# Reading a nanobody interface through its mutations

The target is a lipoyl-binding domain-containing protein from Candidatus Hakubella thermalkaliphila.

Target sequence: MVRVEVPRVADGAPELKIVRWHQKAGDRVGRGEGLAEGTTEKLTIYISSAVEGTLARILIRESEKARVGQAVAEIVPHETGGRTE

Starting nanobody, numbered sequentially rather than by an antibody scheme: QVQLVESGGGLVQTGGSLRLSCAASGRTDSIYAMGWFRQAPGKEREFVSSIKWFSGRTFYANSVKGRFTISRDNAKNTVYLQMNSLKAEDTAVYYCAADTRGAINPTEEEAYDYWGQGTQVTVSS

Backbone model:
């Protein structure tokens, strides 16, 4: 599985609040596709998938906070022979 | 670069049906969503329907829900809009649009960076 993590924020904030998920668990997603919107005090942050695959789990839900580097979702990549946990 | 070509427009009586097609070409591996917007004379362009390419989730304006159905053919990079129970108020130019940036909200005009030339749908009573 590939972790989708909270990115570093330009304002240096250590965390963001997830405002909205625009995908659901089970959805196929594309490389670079927007998954969720988060906010800090100053900025709106868009969280996207780094890989093509299936959004297996949402770990941090709407209105919940997540720290920079924290996994907010897991994606099963669209690859052959991948390992699972 | 994506090019979009609409087809299937025409003249139809109230209560009738039409099926619009939009074929995408060029860098189609970059498409995240496709949708339909329409513009009647003297009015602003409005959202009709869209589909997210990878997930297949569909979205509809309230005015067309239950009457219009969006679908896609992945192999042909084509979306369709089946329009049933047509009303005079559905008369408009229908534009196909594509999102190649991975925009968050596929019901907003701002999500789409490529547009077709439009196809006329005219519903007569």
């Amino acid at each position: 599985m590939v972790r989708v993590e909270v990115p570093r924020v330009a304002d240096g904030a250590p965390e963001l609040k997830i405002v909205r998920w625009h995908q659901k668990a089970g959805d196929r997603v594309g490389r670079g596709e927007g998954l969720a919107e988060g906010t800090t005090e100053k900025l709106t942050i868009y969280i996207s998938s780094a890989v093509e695959g299936t959004l297996a789990r949402i770990l941090i839900r709407e209105s919940e906070k997540a720290r920079v580097g924290q996994a907010v979702a897991e994606i099963v990549p669209h690859e052959t022979g991948g390992r699972t946990e | 670069q994506v090019q979009l070509v609409e087809s299937g427009g025409g003249l139809v009586q109230t209560g009738g049906s039409l099926r619009l097609s939009c074929a995408a070409s060029g860098r189609t591996d970059s498409i995240y969503a496709m949708g339909w917007f329409r513009q009647a004379p003297g009015k602003e362009r409005e959202f009709v329907s869209s589909i997210k390419w990878f997930s297949g989730r569909t979205f509809y304006a309230n005015s067309v829900k239950g009457r219009f159905t969006i679908s896609r053919d992945n192999a042909k990079n084509t979306v369709y809009l089946q329009m049933n129970s047509l009303k005079a108020e559905d008369t408009a130019v229908y534009y196909c649009a594509a999102d190649t940036r991975g925009a968050i909200n596929p019901t907003e005009e701002e999500a789409y960076d490529y547009w077709g030339q439009g196809t006329q749908v005219t519903v007569s009573s």

Every structure and binding effect here is a computational prediction, not an experimental finding.

## 1. S55Y and R101N

Binding is evaluated for S55Y with R101N, a pair predicted to hurt it badly. In the starting design, our first baseline, CDR2 residue S55 rests against target D27, and its backbone hydrogen-bonds to that of target R28. R101, in CDR3, only grazes target G32.

The variant has no reliable pose, so its contacts cannot be read. A bulky tyrosine may crowd the backbone pairing, but either mutation could be responsible. Neither is kept.

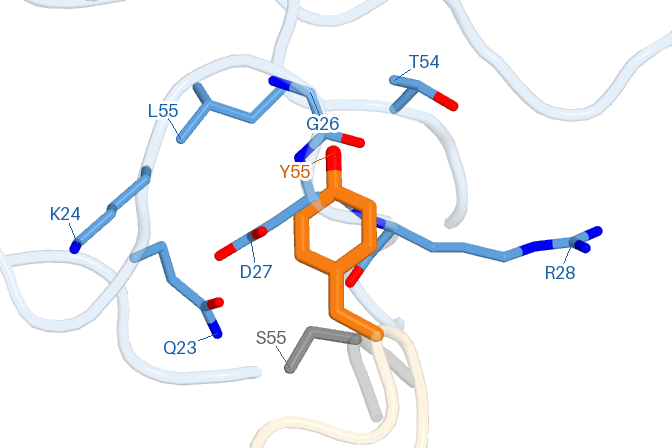
S55Y laid onto the baseline pose, with the old side chain gray, the new one orange and target residues, including D27 and R28, blue. Throughout, dashed lines are the polar contacts of just the one model drawn; only those that persist from model to model count as bonds in the text.

## 2. Y32F and F54Y

Predicted engagement of the target by the Y32F, F54Y variant intensifies. In CDR1, losing the hydroxyl at position 32 costs a hydrogen bond to the backbone of target R31, but the ring still covers the target's R31, G32 and E33 and now meets G30. In CDR2, Y54 retains the phenylalanine's contacts with target R28, V29 and G30 and extends to target E52. Meanwhile, binder K52 loses its salt bridge to target E33.

Glycines leave their backbone exposed, so flat rings plausibly suit this loop, though the credit cannot be divided between the mutations. This variant becomes the baseline.

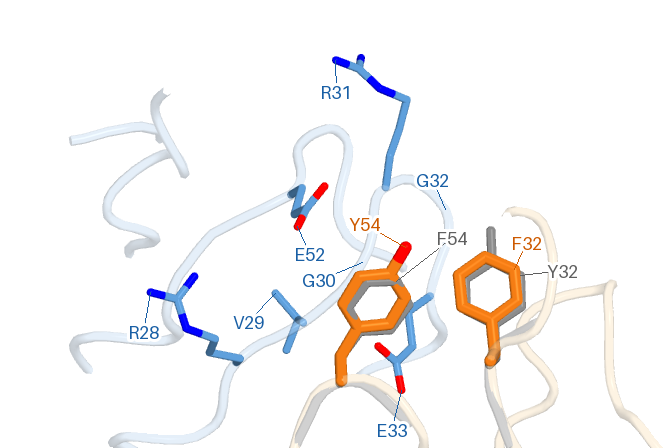
Y32F and F54Y beside target residues R28 through E33 and E52.

## 3. Y54R and G102L

Modelling Y54R with G102L suggests much poorer binding, and no dependable pose emerges. Y54R exchanges a ring for a flexible positive side chain near target R28. G102, in CDR3, makes a backbone hydrogen bond with target G34, a close approach that may leave no room for leucine. Either could explain the loss, and the baseline stands.

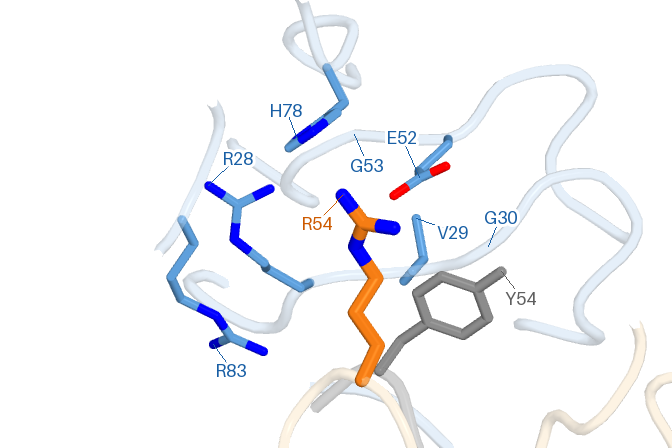
Y54R placed on the baseline pose near target R28, V29, G30 and E52.

## 4. S55D

With S55D, predicted binding weakens sharply. Because this mutation comes alone, the effect belongs to position 55. Serine lies against target D27, so aspartate would bring like charges together beside the backbone pairing with target R28. That repulsion is an inference, since the model finds no convincing pose. Serine stays.

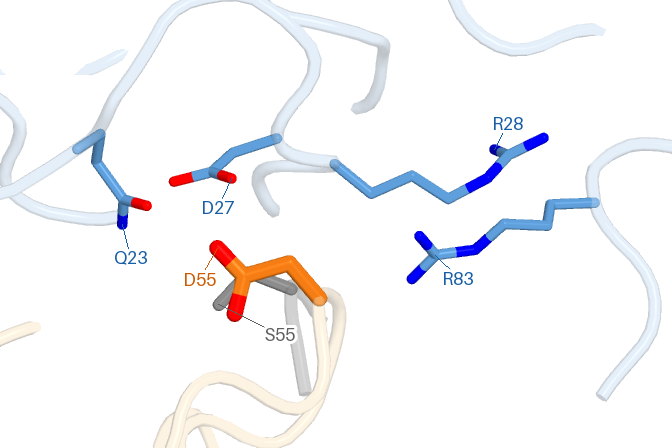
S55D overlaid on the baseline pose beside target Q23, D27 and R28.

## 5. F32L and R57K

The next evaluation covers F32L with R57K, which hurts predicted binding. Leucine touches target G30 and E33 but gives up the ring's contacts with target R31 and G32. R57, in CDR2, forms a salt bridge with target D27 and lies against the like-charged target K24, whereas the shorter lysine holds no lasting contact.

Binder K52 also trades the baseline's hydrogen bond to the target H22 backbone for a salt bridge with target E33. Both mutated positions lose contacts, so both may contribute, and neither mutation is carried forward.

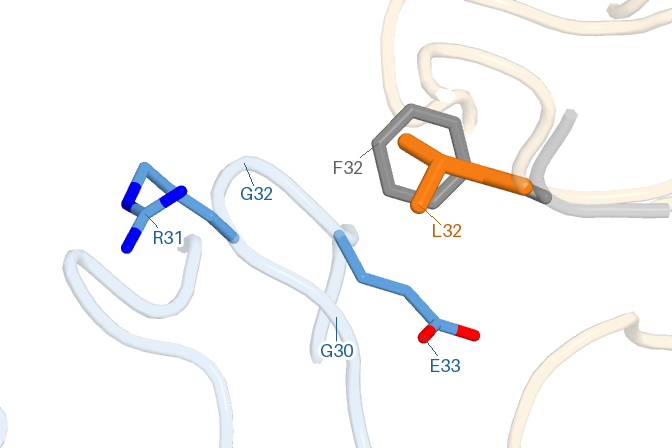
F32L beside target G30, R31, G32 and E33.

## 6. Y54P and R101H

Modelled engagement by the Y54P, R101H variant wanes steeply, leaving no trustworthy pose. Proline removes the aromatic surface lying on target R28 through G30 and constrains the backbone just before S55. R101 has so little contact that Y54P is the likelier cause, although the pair does not prove it. The baseline is unchanged.

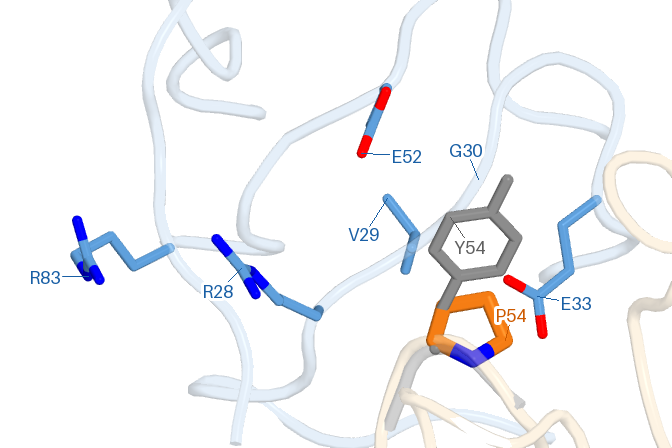
Y54P near target R28, V29, G30 and E52.

## 7. Y54G and E108N

Assessing Y54G with E108N suggests far poorer binding. Glycine removes the side chain that reaches from target R28 to target E52 and may loosen CDR2. E108, in CDR3, has no persistent target contact to lose. Suspicion therefore falls on Y54G, but there is no reliable pose to check, and an indirect effect of E108N remains possible. Both are dropped.

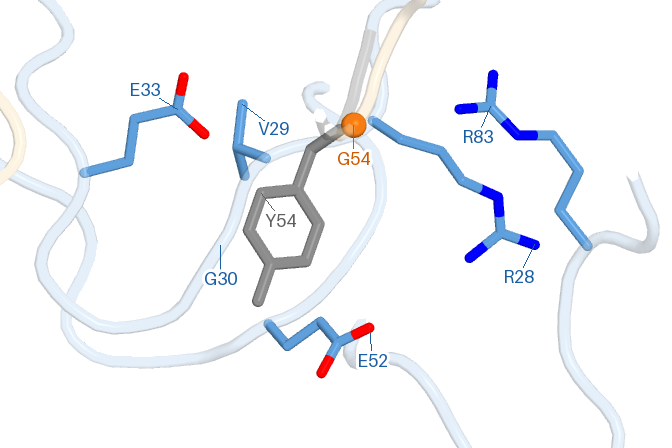
Y54G set on the baseline pose near target R28, V29, G30 and E52.

## 8. F32N

With F32N, binding is expected to weaken. Phenylalanine spans target G30 through E33, while the small, polar asparagine touches only E33. As with leucine here, coverage of the loop shrinks, which suggests that a broad ring matters.

Binder K52 again leaves the target H22 backbone for a salt bridge with target E33. That bridge has now appeared in two weaker variants, so gaining one need not mean a better design. F32 stays.

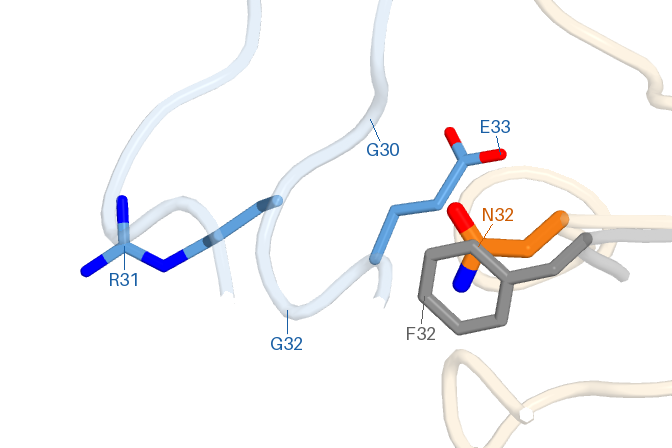
F32N next to target G30, R31, G32 and E33.

## 9. K52R

Binding is evaluated for K52R, which helps it in the model. Lysine at this CDR2 position hydrogen-bonds to the backbone of target H22. Arginine preserves that bond, packs against target H22 and Q23, and adds a hydrogen bond to Q23.

The charge is the same, so the gain probably comes from arginine's longer reach and its broad guanidinium group, which can donate several hydrogen bonds to this polar loop. R52 joins the baseline.

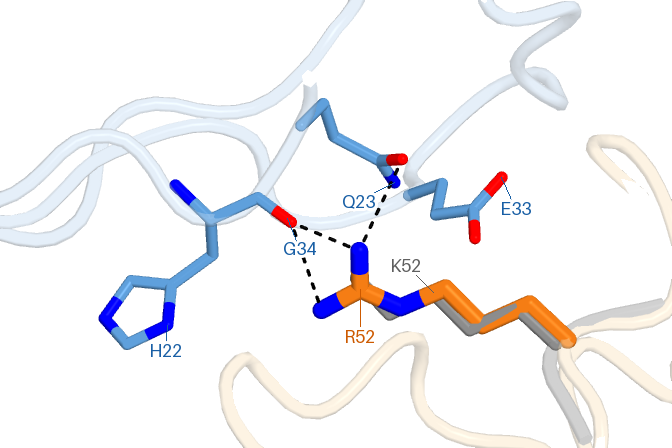
K52R with target H22, Q23, E33 and G34.

## 10. Y54F and S55T

Predicted engagement by the Y54F, S55T variant falls a long way, and its pose is unresolved. Y54F restores the starting residue, which sat against target R28 through G30 without reaching target E52. Since phenylalanine supported a pose there, threonine is the stronger suspect: its branched side chain may crowd target D27 or disturb the backbone pairing with R28. The mutations are not separated, however, and neither is kept.

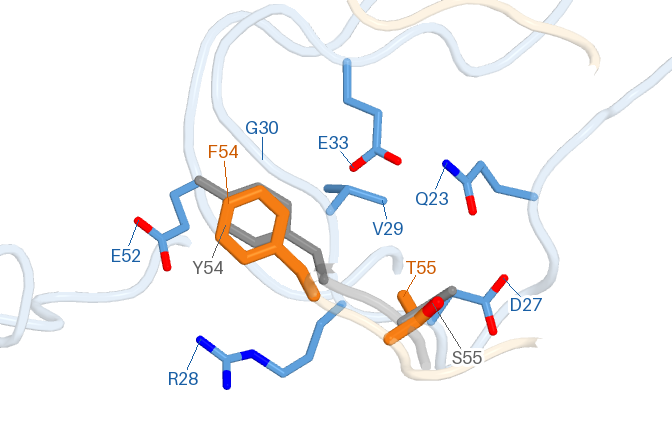
Y54F and S55T laid onto the baseline pose near target D27 through G30 and E52.

## 11. I104L

Modelling I104L suggests better binding. In the baseline, this CDR3 isoleucine contacts target H22, G34, A36 and Y46. Leucine keeps them all and adds the strand residues L35 and E37. Its backbone also hydrogen-bonds to target H22, recovering a bond seen in the starting design.

The two side chains are equally large and similarly hydrophobic, so shape is the likely difference. Leucine branches farther from the backbone, which may let it settle more fully against the strand. L104 enters the baseline.

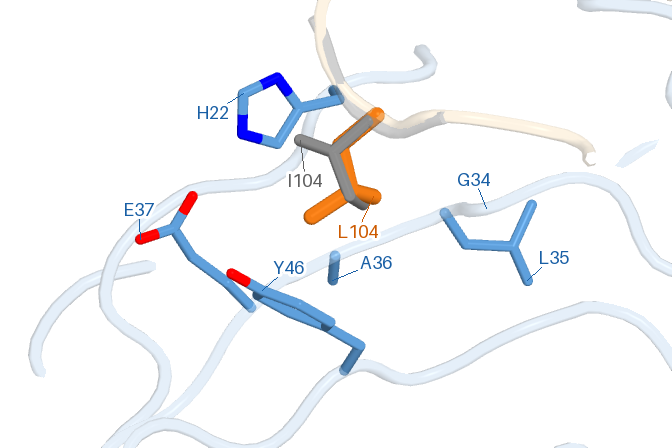
I104L among target H22, G34, L35, A36, E37 and Y46.

## 12. R57K

With R57K alone, predicted binding weakens greatly and no credible pose remains. Lysine keeps the positive charge but may lack the reach and forked geometry with which arginine pairs with target D27 beside K24. This fits its loss of contact in variant 5, although the contacts do not explain why the penalty is larger here. R57 is retained.

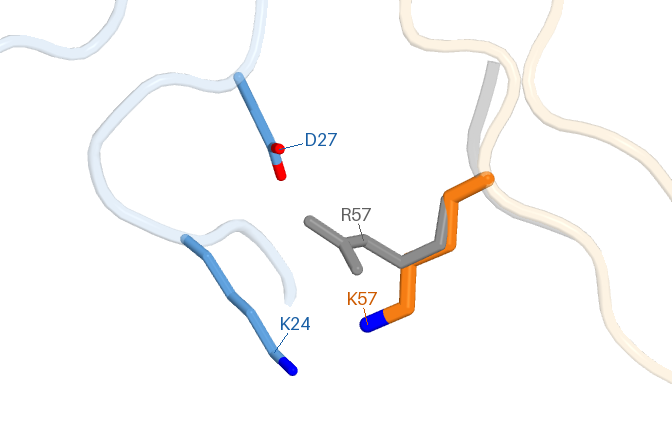
R57K superimposed on the baseline pose beside target K24 and D27.

## 13. R57Y

Evaluated next is R57Y, which does severe harm to predicted binding. Tyrosine would remove the like-charge pairing with target K24, but it cannot form the salt bridge to target D27. No reliable pose shows where it goes. Together with the lysine result, this suggests that arginine's particular grip on D27 outweighs any repulsion from K24, and the baseline keeps it.

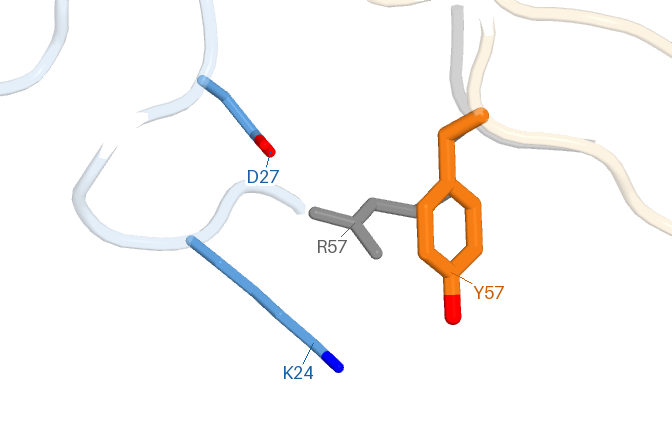
R57Y placed on the baseline pose beside target K24 and D27.

## 14. Y54N and L104M

Computed engagement by the Y54N, L104M variant wanes drastically, with no settled pose. Asparagine offers much less surface than tyrosine to target R28 through G30. Methionine stays hydrophobic, but its flexible, unbranched chain may not reproduce leucine's fit among target H22, A36 and Y46. We cannot apportion the loss, and both mutations are discarded.

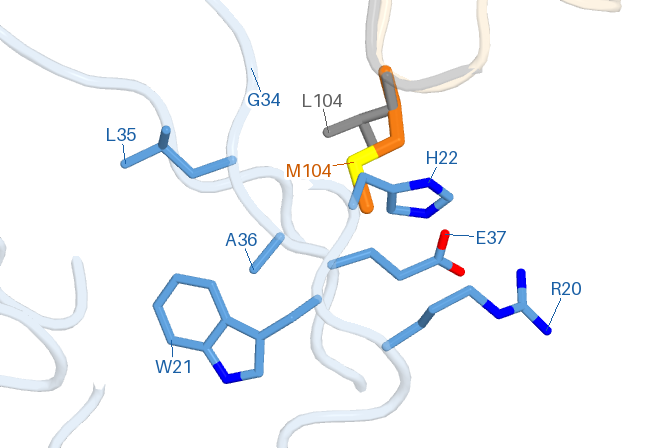
L104M overlaid on the baseline pose near target H22 and G34 through E37.

## 15. Y54L and L104R

Assessing Y54L with L104R suggests much poorer binding, with a shifted pose. L54 holds target R28 and V29 but loses target G30 and E52. R104 retains only target Y46, giving up the rest of leucine's patch and the backbone hydrogen bond to target H22.

Binder R52 also leaves the H22 backbone and forms a salt bridge with target E33. Binder N105 comes against target H22, and binder E108 approaches the like-charged target E37. A charged side chain plausibly fits the leucine site badly, though Y54L may share the blame. The baseline stands.

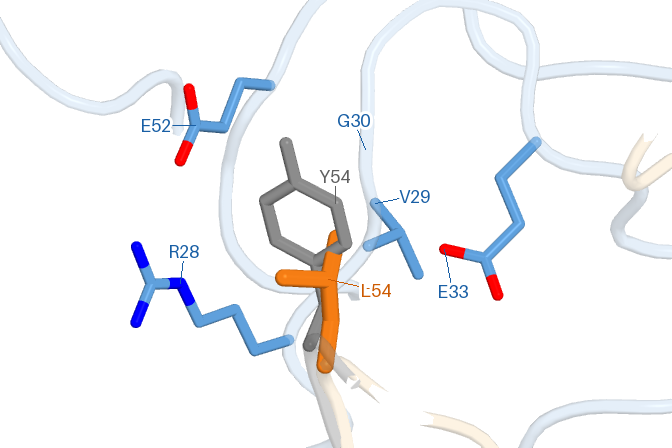
Y54L near target R28, V29, G30 and E52.

## 16. Y54E and L104M

With Y54E and L104M, modelled binding weakens markedly, and the pose is undetermined. Glutamate could in principle pair with target R28, but it removes the ring and puts a negative charge near target E52. Methionine again replaces leucine's branched shape. L104M never appears without a mutation at position 54, so its own effect remains unknown. Neither mutation is kept.

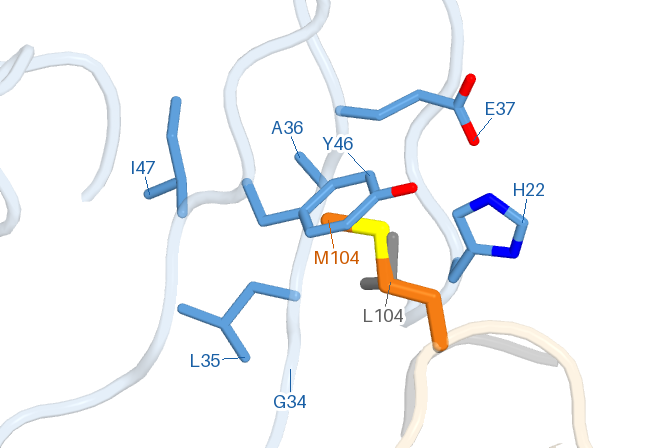
L104M laid onto the baseline pose near target H22, G34 through E37 and Y46.

## What the predictions favor

The best design is variant 11, carrying Y32F, K52R, F54Y and I104L. It is predicted to bind far better than the starting nanobody, with moderate confidence in its interface.

Final sequence: QVQLVESGGGLVQTGGSLRLSCAASGRTDSIFAMGWFRQAPGKEREFVSSIRWYSGRTFYANSVKGRFTISRDNAKNTVYLQMNSLKAEDTAVYYCAADTRGALNPTEEEAYDYWGQGTQVTVSS

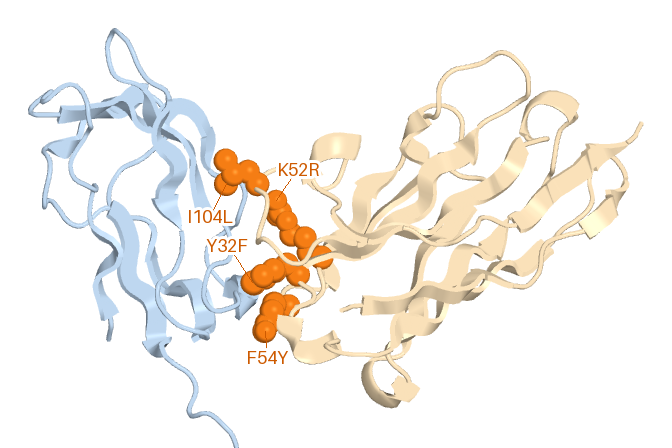
The final complex, with the target pale blue, the binder pale orange and the side chains that differ from the start as orange spheres.

The predictions favor aromatic rings along the target's R28 to E33 stretch: binder F32 over the glycine-rich loop, and Y54 against target R28 through G30 and E52. Smaller residues at position 32 fare worse. So does every variant without a ring at position 54, although each carries a second mutation.

They also favor arginine over lysine at two binder positions, with R52 meeting target H22 and Q23 and R57 bridging to target D27. Leucine is the preferred residue tested at position 104, spanning target H22, G34 through E37 and Y46. Small residues, S55 and G102, appear suited to the places where the binder's backbone pairs with target R28 and G34.

The modelled results argue against a negative charge beside target D27 and against replacing R57. Less directly, they discourage bulk at binder positions 55 and 102 and charge at 104. Across this surface, side-chain shape and intact backbone hydrogen bonds appear to be better guides than charge alone.